Target, a precorrin methylase from Rhodobacterales (possibly one domain of it): MKIAGIGFRSGATIGSVLDAMERAGATGLRRLAVPAAKRDDPLISELIAQGFEVTPIPCETLARIATPTQSRISLHVYGTGSVAEACALAAGANSRLLVVRVVSADRMATAALAETGENS

Starting binder, a nanobody: EVQLVESGGGLVQAGGSLRLSCAASGSNFRTSIHRWYRQAPGKQRELVASIISPWGPAYVDSVKGRFTISRDNAENTLYLQMNSLKPEDTAVYYCWDGPERTNGPGYWGQGTQVTVSS

Here is the predicted structure of the unmutated complex.
Amino acid sequence: MKIAGIGFRSGATIGSVLDAMERAGATGLRRLAVPAAKRDDPLISELIAQGFEVTPIPCETLARIATPTQSRISLHVYGTGSVAEACALAAGANSRLLVVRVVSADRMATAALAETGENS
Amino acid sequence: EVQLVESGGGLVQAGGSLRLSCAASGSNFRTSIHRWYRQAPGKQRELVASIISPWGPAYVDSVKGRFTISRDNAENTLYLQMNSLKPEDTAVYYCWDGPERTNGPGYWGQGTQVTVSS
Repeated sequence: MKIAGIGFRSGATIGSVLDAMERAGATGLRRLAVPAAKRDDPLISELIAQGFEVTPIPCETLARIATPTQSRISLHVYGTGSVAEACALAAGANSRLLVVRVVSADRMATAALAETGENS
Repeated sequence: EVQLVESGGGLVQAGGSLRLSCAASGSNFRTSIHRWYRQAPGKQRELVASIISPWGPAYVDSVKGRFTISRDNAENTLYLQMNSLKPEDTAVYYCWDGPERTNGPGYWGQGTQVTVSS
């Protein structure tokens, strides 16, 4: 089962997220994992309205996850090298990355794609 | 400015069908988010269905398998095909056109009444 991990800045639009997902090869996927710190952002409500399933990932979980991509900002804010990769890996059991972090054209959103070994 | 005009509402017996239309003007229709909402008397407006390319449609559970949202980009028209109608589907139905690439509340139509008699 596939899941996309999503990071975004304040002011990102649904188009930012969808662009990052298309670049990650995740077009049509509606399973998302996001940082729990972002759960009240209006963008989350917009994603849910479009039929996305959004799983918030606690910050303490994100901080424990090693990622291939390293970002100084992500390390400072979330304690992980990439919030998108960490979210994707944390959302399921025995997960592995299929696509490392990609960035939307407007640079407002990031996506990574993972596959879980459990729930098909 | 975006203008949305709904049509196709009316009175129908339970089990019947209606097709709602929403003609849009002034919209970047192809790159907009489109939704149908409904509001029954005394209730809050609720989402019914949504569509965004290339993800396609999504529905609330109460209408899955009965309602189909679609759109015609050449005619700038949003549709809601409603089959197997139930009295609880009685409401004013609104189309909605929202921004995909900017932040904003979007635009509402004036609504069309759907009444399903038992």

Precorrin methylases help build the ring of vitamin B12. Every structure and every verdict on binding here was computed, not measured. Binder residues are numbered by simple count along the chain, not by an antibody scheme.

The site on the target combined helix residues (Ile14, Gly15, Leu18, Met21, Glu22, Glu46, Ala49, Gln50) with loop residues (Gly11 to Thr13, Ala26 to Arg30, Gly51, Phe52). It offered greasy patches, two acidic side chains and a good deal of exposed backbone.

The starting nanobody met it with all three CDRs. In CDR1, Arg35 formed a salt bridge with target Glu46. In CDR2, Trp55 covered a broad patch from Leu18 to Phe52, Ile52 sat against Leu18 and Gln50, and the backbones of Gly56 and Pro57 hydrogen-bonded to Arg30. In CDR3, Glu100 and Asn103 reached the loop around Thr13. That was the first working design.

## Trial 1

Two substitutions went in together: p.Thr31Arg in CDR1 and p.Glu100Leu in CDR3. Thr31 had no steady contact with the target. Glu100 used its backbone to hydrogen-bond to Thr13 and to the backbone of Gly15.

Predicted affinity was much higher, and the pair was carried forward. Leu100 kept both backbone bonds and added contact with Ile14 and Gly15, while Arg31 still touched nothing steadily. A greasy side chain probably suits Ile14 better than a charged one, but the two changes were never separated.

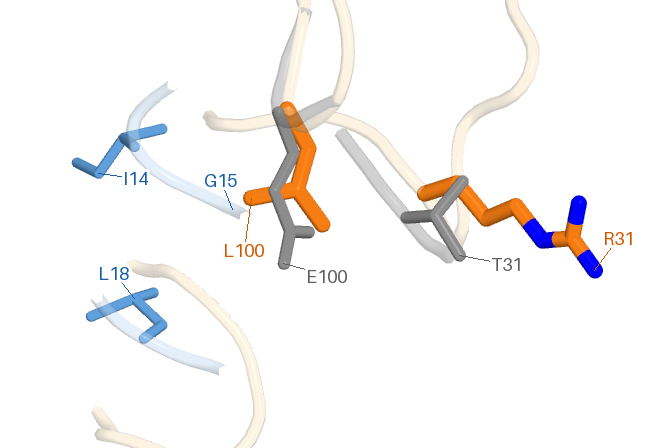
The substitutions p.Glu100Leu and p.Thr31Arg, with the old side chains in gray, the new ones in orange and target residues Ile14, Gly15 and Leu18 in blue. Each close-up shows one of several predicted models, with close polar atoms joined by dashes; the text counts only contacts that most of the models share.

## Trial 2

The next substitution was p.Arg35Val, in CDR1. Arg35 held the salt bridge with the target's Glu46.

The variant was expected to be a far weaker binder, so Arg35 stayed. The model could not settle on a placement for Val35. Valine carries no charge, so it could not have replaced the salt bridge, and that loss is the likeliest reason.

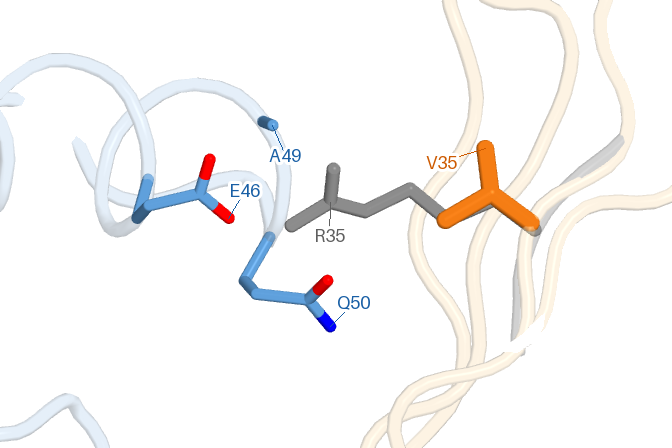
The substitution p.Arg35Val, laid onto the earlier design's pose, with target residues Glu46, Ala49 and Gln50.

## Trial 3

Here the substitution was p.Pro54Gly, in CDR2. In the working design, Pro54 rested against Glu22 of the target.

Predicted binding was weaker, and proline was kept. Gly54 made only slight contact with Thr27. Nearby, Ser50 gained a hydrogen bond to Gln50 and Trp55 gained one to Glu22, yet these did not make up the difference. Glycine has no side chain to cover the surface, which may be what was missed.

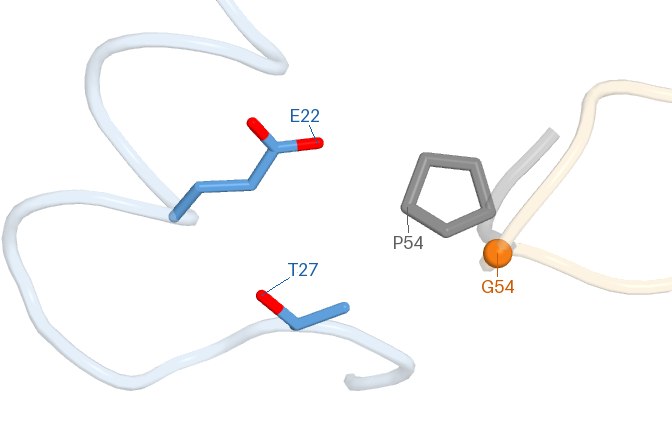
The substitution p.Pro54Gly, with target residues Glu22 and Thr27.

## Trial 4

This trial tested p.Asn103Glu, in CDR3. The side chain of Asn103 hydrogen-bonded to the backbone of the target's Gly11.

Predicted affinity fell a long way, and the working design did not change. No reliable position emerged for Glu103. Glutamate is longer than asparagine and negatively charged, so it was probably a poor stand-in for a compact, neutral partner to that backbone.

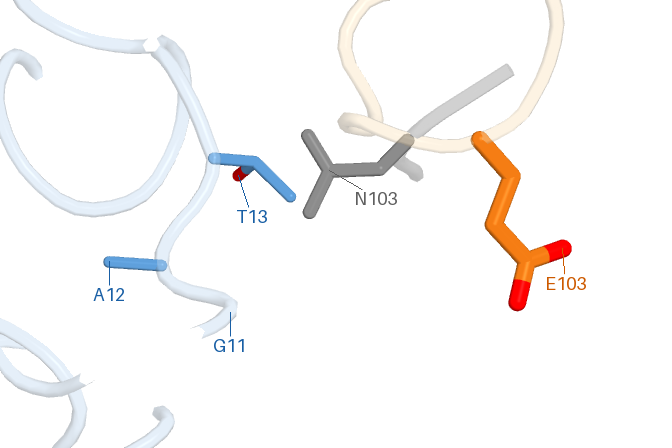
The substitution p.Asn103Glu, laid onto the earlier design's pose, with target residues Gly11, Ala12 and Thr13.

## Trial 5

Next came p.Pro57Ile, near the end of CDR2. Pro57 contributed through its backbone, which hydrogen-bonded to Arg30 of the target.

The substitution was predicted to weaken binding severely, and Pro57 remained. Ile57 had no dependable placement. Proline is the more rigid residue, and losing that stiffness may have disturbed the loop, though the contacts alone do not prove it.

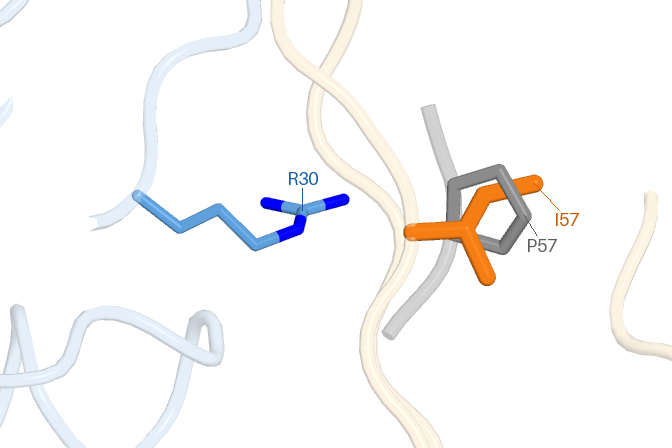
The substitution p.Pro57Ile, laid onto the earlier design's pose, with target residue Arg30.

## Trial 6

Two substitutions were paired: p.Ile51Thr in CDR2 and p.Arg101Thr in CDR3. Both old residues sat at the edge of things, Ile51 grazing Gln50 and Arg101 grazing Thr13.

The double variant was expected to bind far more weakly, and neither change was kept. Thr51 lost its slight contact and Thr101 kept its own. Ser50 switched its hydrogen bond from the backbone of Ala49 to Gln50, Pro54 came away from Glu22, and Asn103 moved against Thr13. These shifts hardly explain so large a drop, and the pair cannot be untangled.

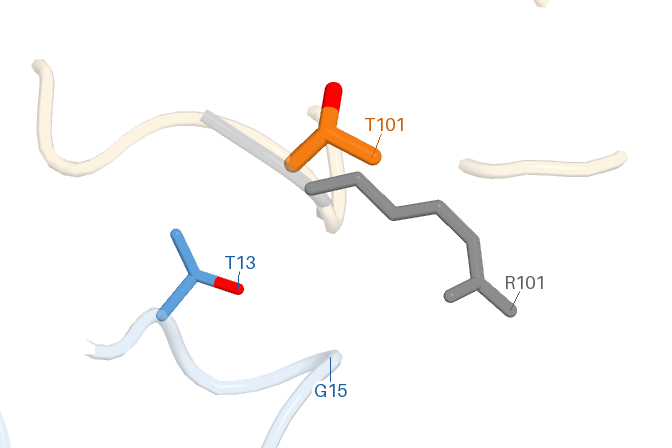
The substitution p.Arg101Thr, with target residues Thr13 and Gly15.

## Trial 7

The substitution was p.Ser50Thr, in CDR2, which adds a single methyl group. Ser50 hydrogen-bonded through its side chain to the backbone of Ala49 and lay against Gln50.

Even so small a change brought a much lower predicted affinity, and serine stayed. Thr50 still lay against Gln50 but now hydrogen-bonded to it instead of to Ala49, and Pro54 lost its contact with Glu22. The spot probably has little room for extra bulk.

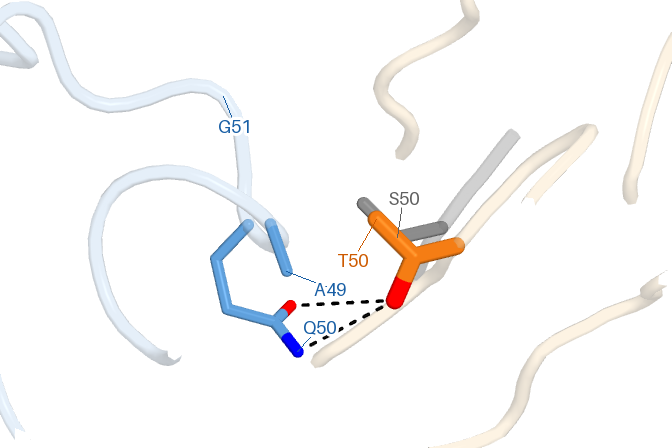
The substitution p.Ser50Thr, with target residues Ala49, Gln50 and Gly51.

## Trial 8

Another pair followed: p.Ile52Pro in CDR2 and p.Leu100Thr in CDR3. Ile52 lay against Leu18. Leu100 touched Ile14 and Gly15 and held its backbone bonds to Thr13 and Gly15.

Predicted binding was far weaker, and both old residues were retained. Neither new residue could be placed with confidence. Proline restricts the backbone and is a different shape from isoleucine, which may have hurt CDR2, but this trial cannot say which substitution did the damage.

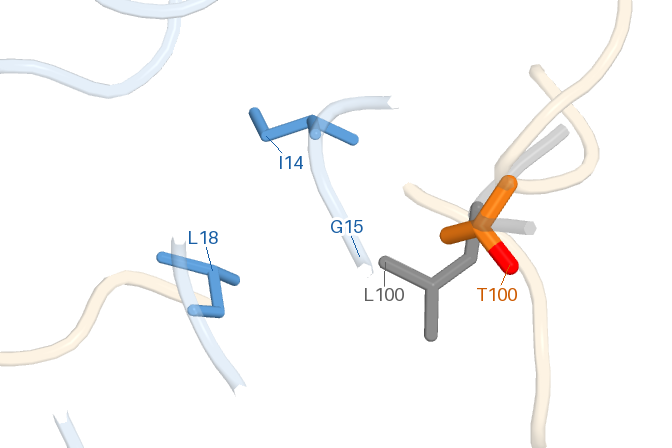
The substitution p.Leu100Thr, laid onto the earlier design's pose, with target residues Ile14, Gly15 and Leu18.

## Trial 9

The substitution p.Ala58Leu put a larger greasy side chain at the end of CDR2. Ala58 only brushed Arg30, Gln50 and Gly51.

More contact did not mean a better score in the model's eyes: the variant was expected to be a much weaker binder, and alanine was kept. Leu58 did settle against Gln50 and Gly51, and Ile33 and Ser50 picked up contacts with Gln50. In exchange, Leu47 and Ser50 lost their hold on Ala49, and Pro54 left Glu22. The added bulk probably pushed its neighbors out of place.

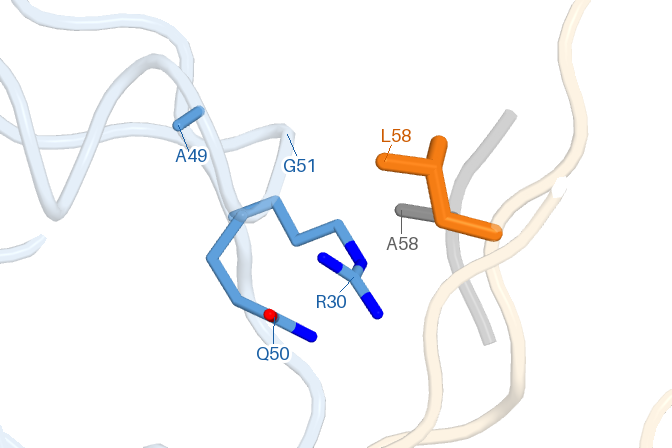
The substitution p.Ala58Leu, with target residues Arg30, Ala49, Gln50 and Gly51.

## Trial 10

Position 50 came up again, as p.Ser50Gln. Ser50 still had its side-chain hydrogen bond to the backbone of Ala49 and its contact with Gln50.

Predicted affinity was much lower, and the working design stood. The model gave Gln50 of the binder no firm position. Glutamine is polar, as serine is, but considerably longer, so size is again the likely problem.

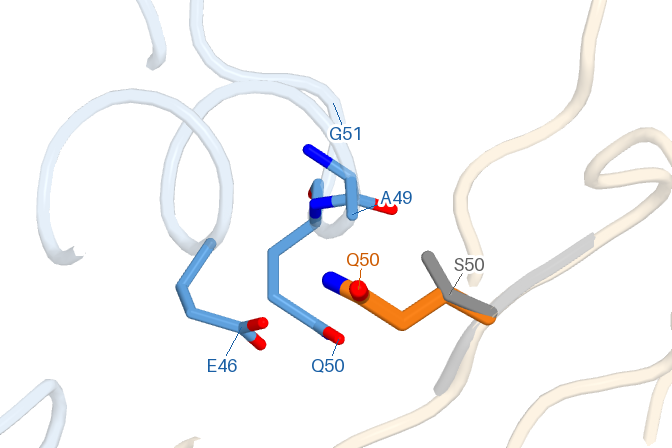
The substitution p.Ser50Gln, laid onto the earlier design's pose, with target residues Glu46, Ala49, Gln50 and Gly51.

## Trial 11

Two CDR2 substitutions were made at once: p.Ser50Gly and p.Pro54Asp. Ser50 had the contacts just described, and Pro54 rested on Glu22.

The double variant was predicted to bind less well, and it was set aside. Gly50 only grazed the target's Gln50, with no side chain left for the bond to Ala49. Asp54 placed a negative charge close to Glu22, also negative, and the two would be expected to repel. Either change could have contributed.

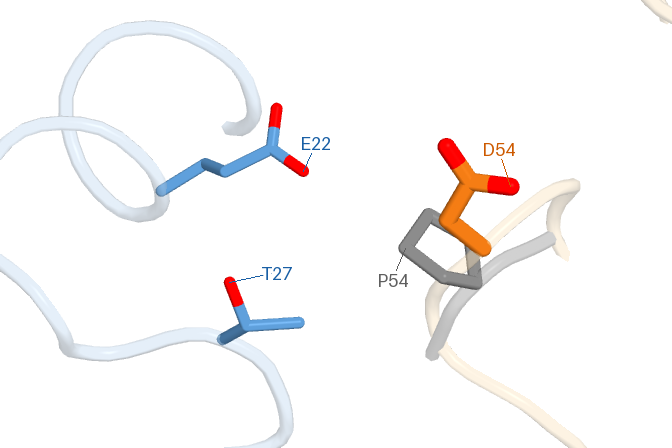
The substitution p.Pro54Asp, with target residues Glu22 and Thr27.

## Trial 12

The substitution p.Ser50Phe put a large aromatic ring where the small serine had been, beside Ala49 and Gln50 of the target.

Binding was predicted to be far weaker, and Ser50 stayed once more. Phe50 found no trustworthy placement. The ring is bulky and cannot hydrogen-bond as serine's hydroxyl does, and either shortcoming would fit the result.

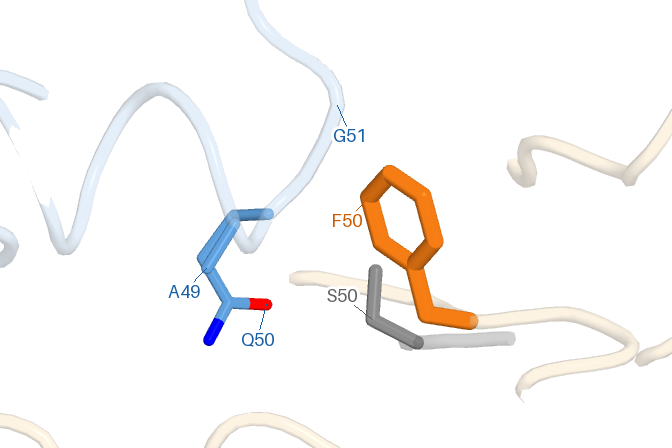
The substitution p.Ser50Phe, with target residues Ala49, Gln50 and Gly51.

## Trial 13

Attention moved to CDR1 with p.Ile33Tyr. Ile33 lay against the target's Ile14.

Predicted affinity was higher, and Tyr33 joined the working design. It kept the contact with Ile14, added one with Gln50 and hydrogen-bonded to Glu46. The backbone of Ile51 also gained a hydrogen bond to Gln50, and Ile52 now reached Ile14. Tyrosine pairs a broad ring with a polar hydroxyl, which probably suits a spot where greasy and acidic residues meet.

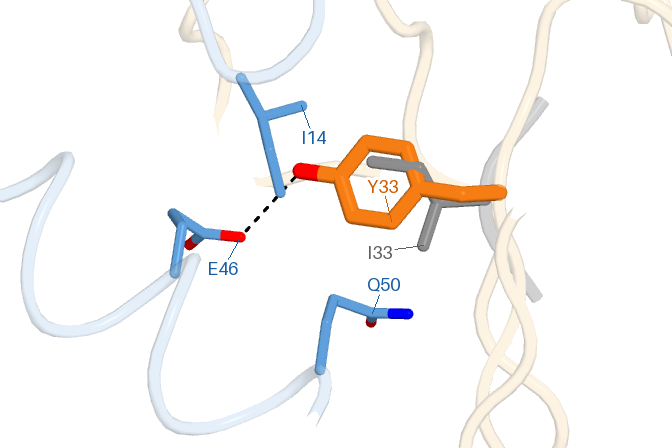
The substitution p.Ile33Tyr, with target residues Ile14, Glu46 and Gln50.

## Trial 14

This substitution was p.Trp96Arg, at the start of CDR3. Trp96 made only slight contact with Glu46.

The variant was expected to be a much weaker binder, and tryptophan was kept. On charge alone, arginine might have paired with Glu46, but the model could not place it reliably. Trp96 touched the target so little that its large ring may matter more for supporting the binder's own loop; the contacts do not settle it.

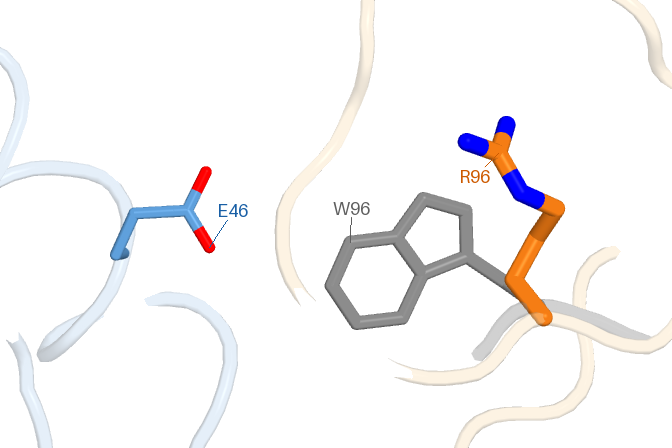
The substitution p.Trp96Arg, laid onto the earlier design's pose, with target residue Glu46.

## Trial 15

Two CDR3 substitutions arrived together: p.Gly98Lys and p.Leu100Thr. Gly98 had no steady contact with the target. Leu100 touched Gly15 and held the backbone bonds to Thr13 and Gly15.

Predicted binding was stronger, and both were carried forward. Lys98 formed a salt bridge with Glu46, a natural match of opposite charges. Thr100 kept both backbone bonds but gave up the side-chain contact with Gly15. The new salt bridge is the likelier source of the gain, though the pair was not tested apart.

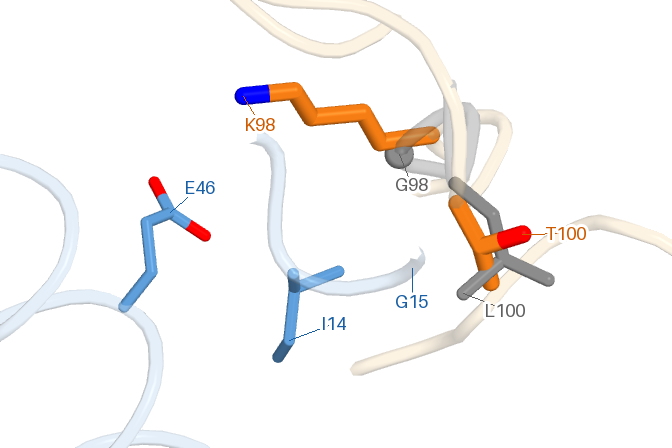
The substitutions p.Leu100Thr and p.Gly98Lys, with target residues Ile14, Gly15 and Glu46.

## Trial 16

The substitution p.Pro57Ile was tried again, now on the updated working design. Here Pro57 only skimmed Arg30, without the hydrogen bond seen earlier.

The prediction was again for far weaker binding, and proline held its place. Ile57 still had no clear position. Since the loss recurred when there was little direct contact to lose, proline's stiffness may matter more than its touch on Arg30.

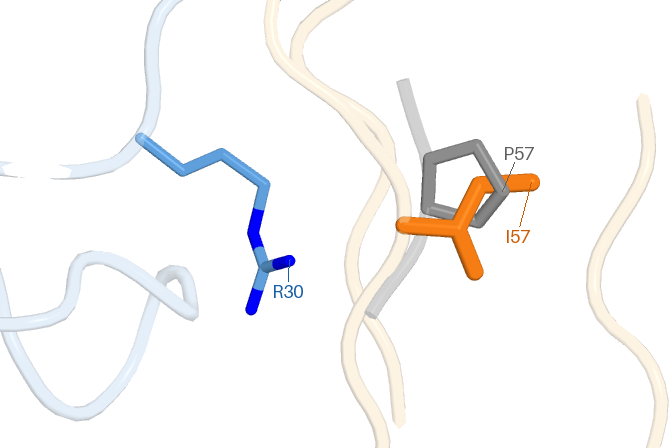
The substitution p.Pro57Ile, with target residue Arg30.

## Trial 17

Next door in CDR2, the substitution was p.Gly56Tyr. The backbone of Gly56 hydrogen-bonded to the target's Arg30.

Predicted affinity dropped sharply, and glycine remained. Tyr56 could not be positioned with any confidence. Glycine brings no side chain at all, so a large ring probably had no room so near the target.

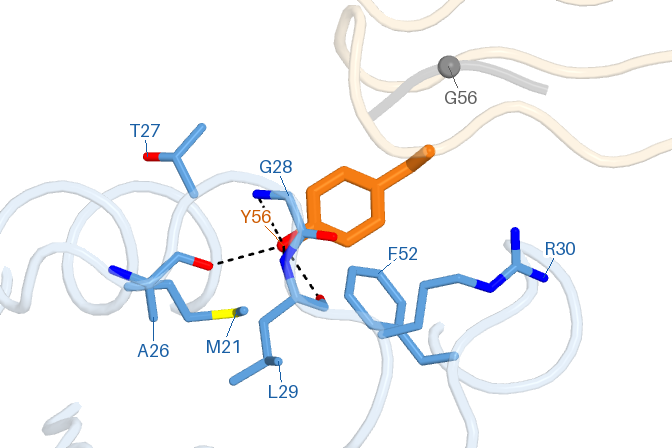
The substitution p.Gly56Tyr, with target residues Met21, Ala26, Thr27, Gly28, Leu29, Arg30 and Phe52.

## Trial 18

The pair here was p.Arg35Lys in CDR1 and p.Gly56Glu in CDR2. In the working design Arg35 hydrogen-bonded to Gln50, and Gly56 still used its backbone to bond with Arg30.

The double variant was predicted to bind far more weakly, and neither change was adopted. Both new residues lacked a credible placement. Lysine kept the positive charge and Glu56 sat near a positive Arg30, so charge alone did not rescue the design. Any side chain at position 56 may be too much, but the share owed to Lys35 is unknown.

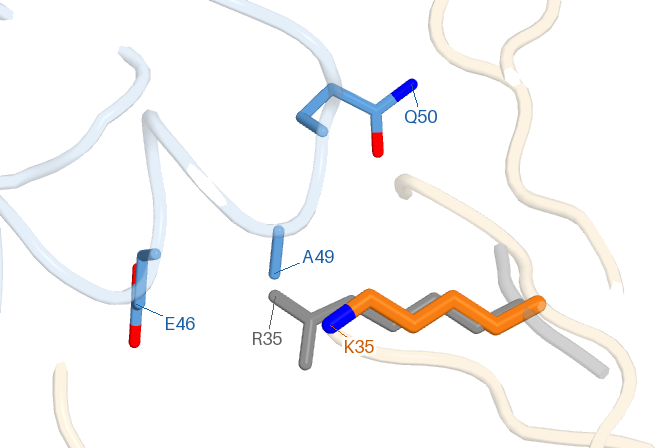
The substitution p.Arg35Lys, with target residues Glu46, Ala49 and Gln50.

## The resulting design

The best design overall was the one set in Trial 15, carrying p.Thr31Arg, p.Ile33Tyr, p.Gly98Lys and p.Glu100Thr relative to the start. It was expected to be a much stronger binder than the starting nanobody: EVQLVESGGGLVQAGGSLRLSCAASGSNFRRSYHRWYRQAPGKQRELVASIISPWGPAYVDSVKGRFTISRDNAENTLYLQMNSLKPEDTAVYYCWDKPTRTNGPGYWGQGTQVTVSS

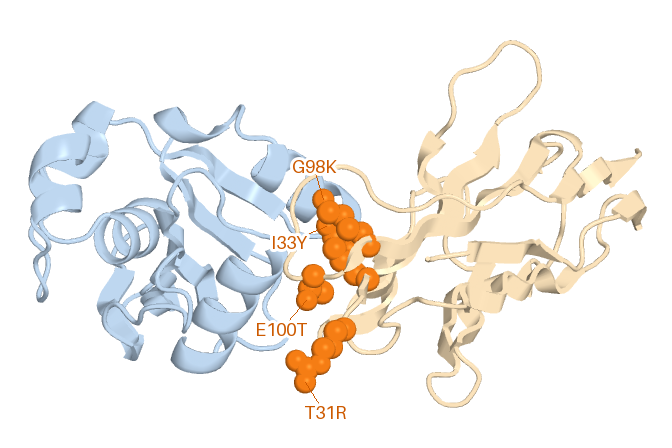
The whole final complex, with the target in pale blue, the binder in pale orange and the side chains that differ from the start as orange spheres.

## What this target wants from a binder

The predictions favor a CDR2 that stays compact. Position 50 wants serine: threonine, glutamine and phenylalanine each cost a great deal, and glycine did no better in a pair. Position 56 favors glycine, position 57 proline and position 58 a small alanine. Proline at 54 beat glycine, and an acidic residue beside Glu22 looks unwise. Trp55 covered the broadest patch of the target throughout and was never varied, so its importance is inferred from its contacts.

Around Glu46, the predictions favor polar or positive partners. Tyr33 earned its place alone. Lys98 probably helped, though it came with Thr100. Arg35 should not become valine, and lysine there is doubtful. Positive charge is no cure-all, since arginine at position 96 was predicted to be costly where tryptophan was not.

Along the Gly11 to Gly15 stretch, the binder's backbone at position 100 did the steady work, with leucine and then threonine both accepted in company with other changes. Asn103 is best left alone, and glutamate there is best avoided. The losses at positions 51, 52 and 101 came only in pairs, so the advice to leave those residues unchanged is more tentative.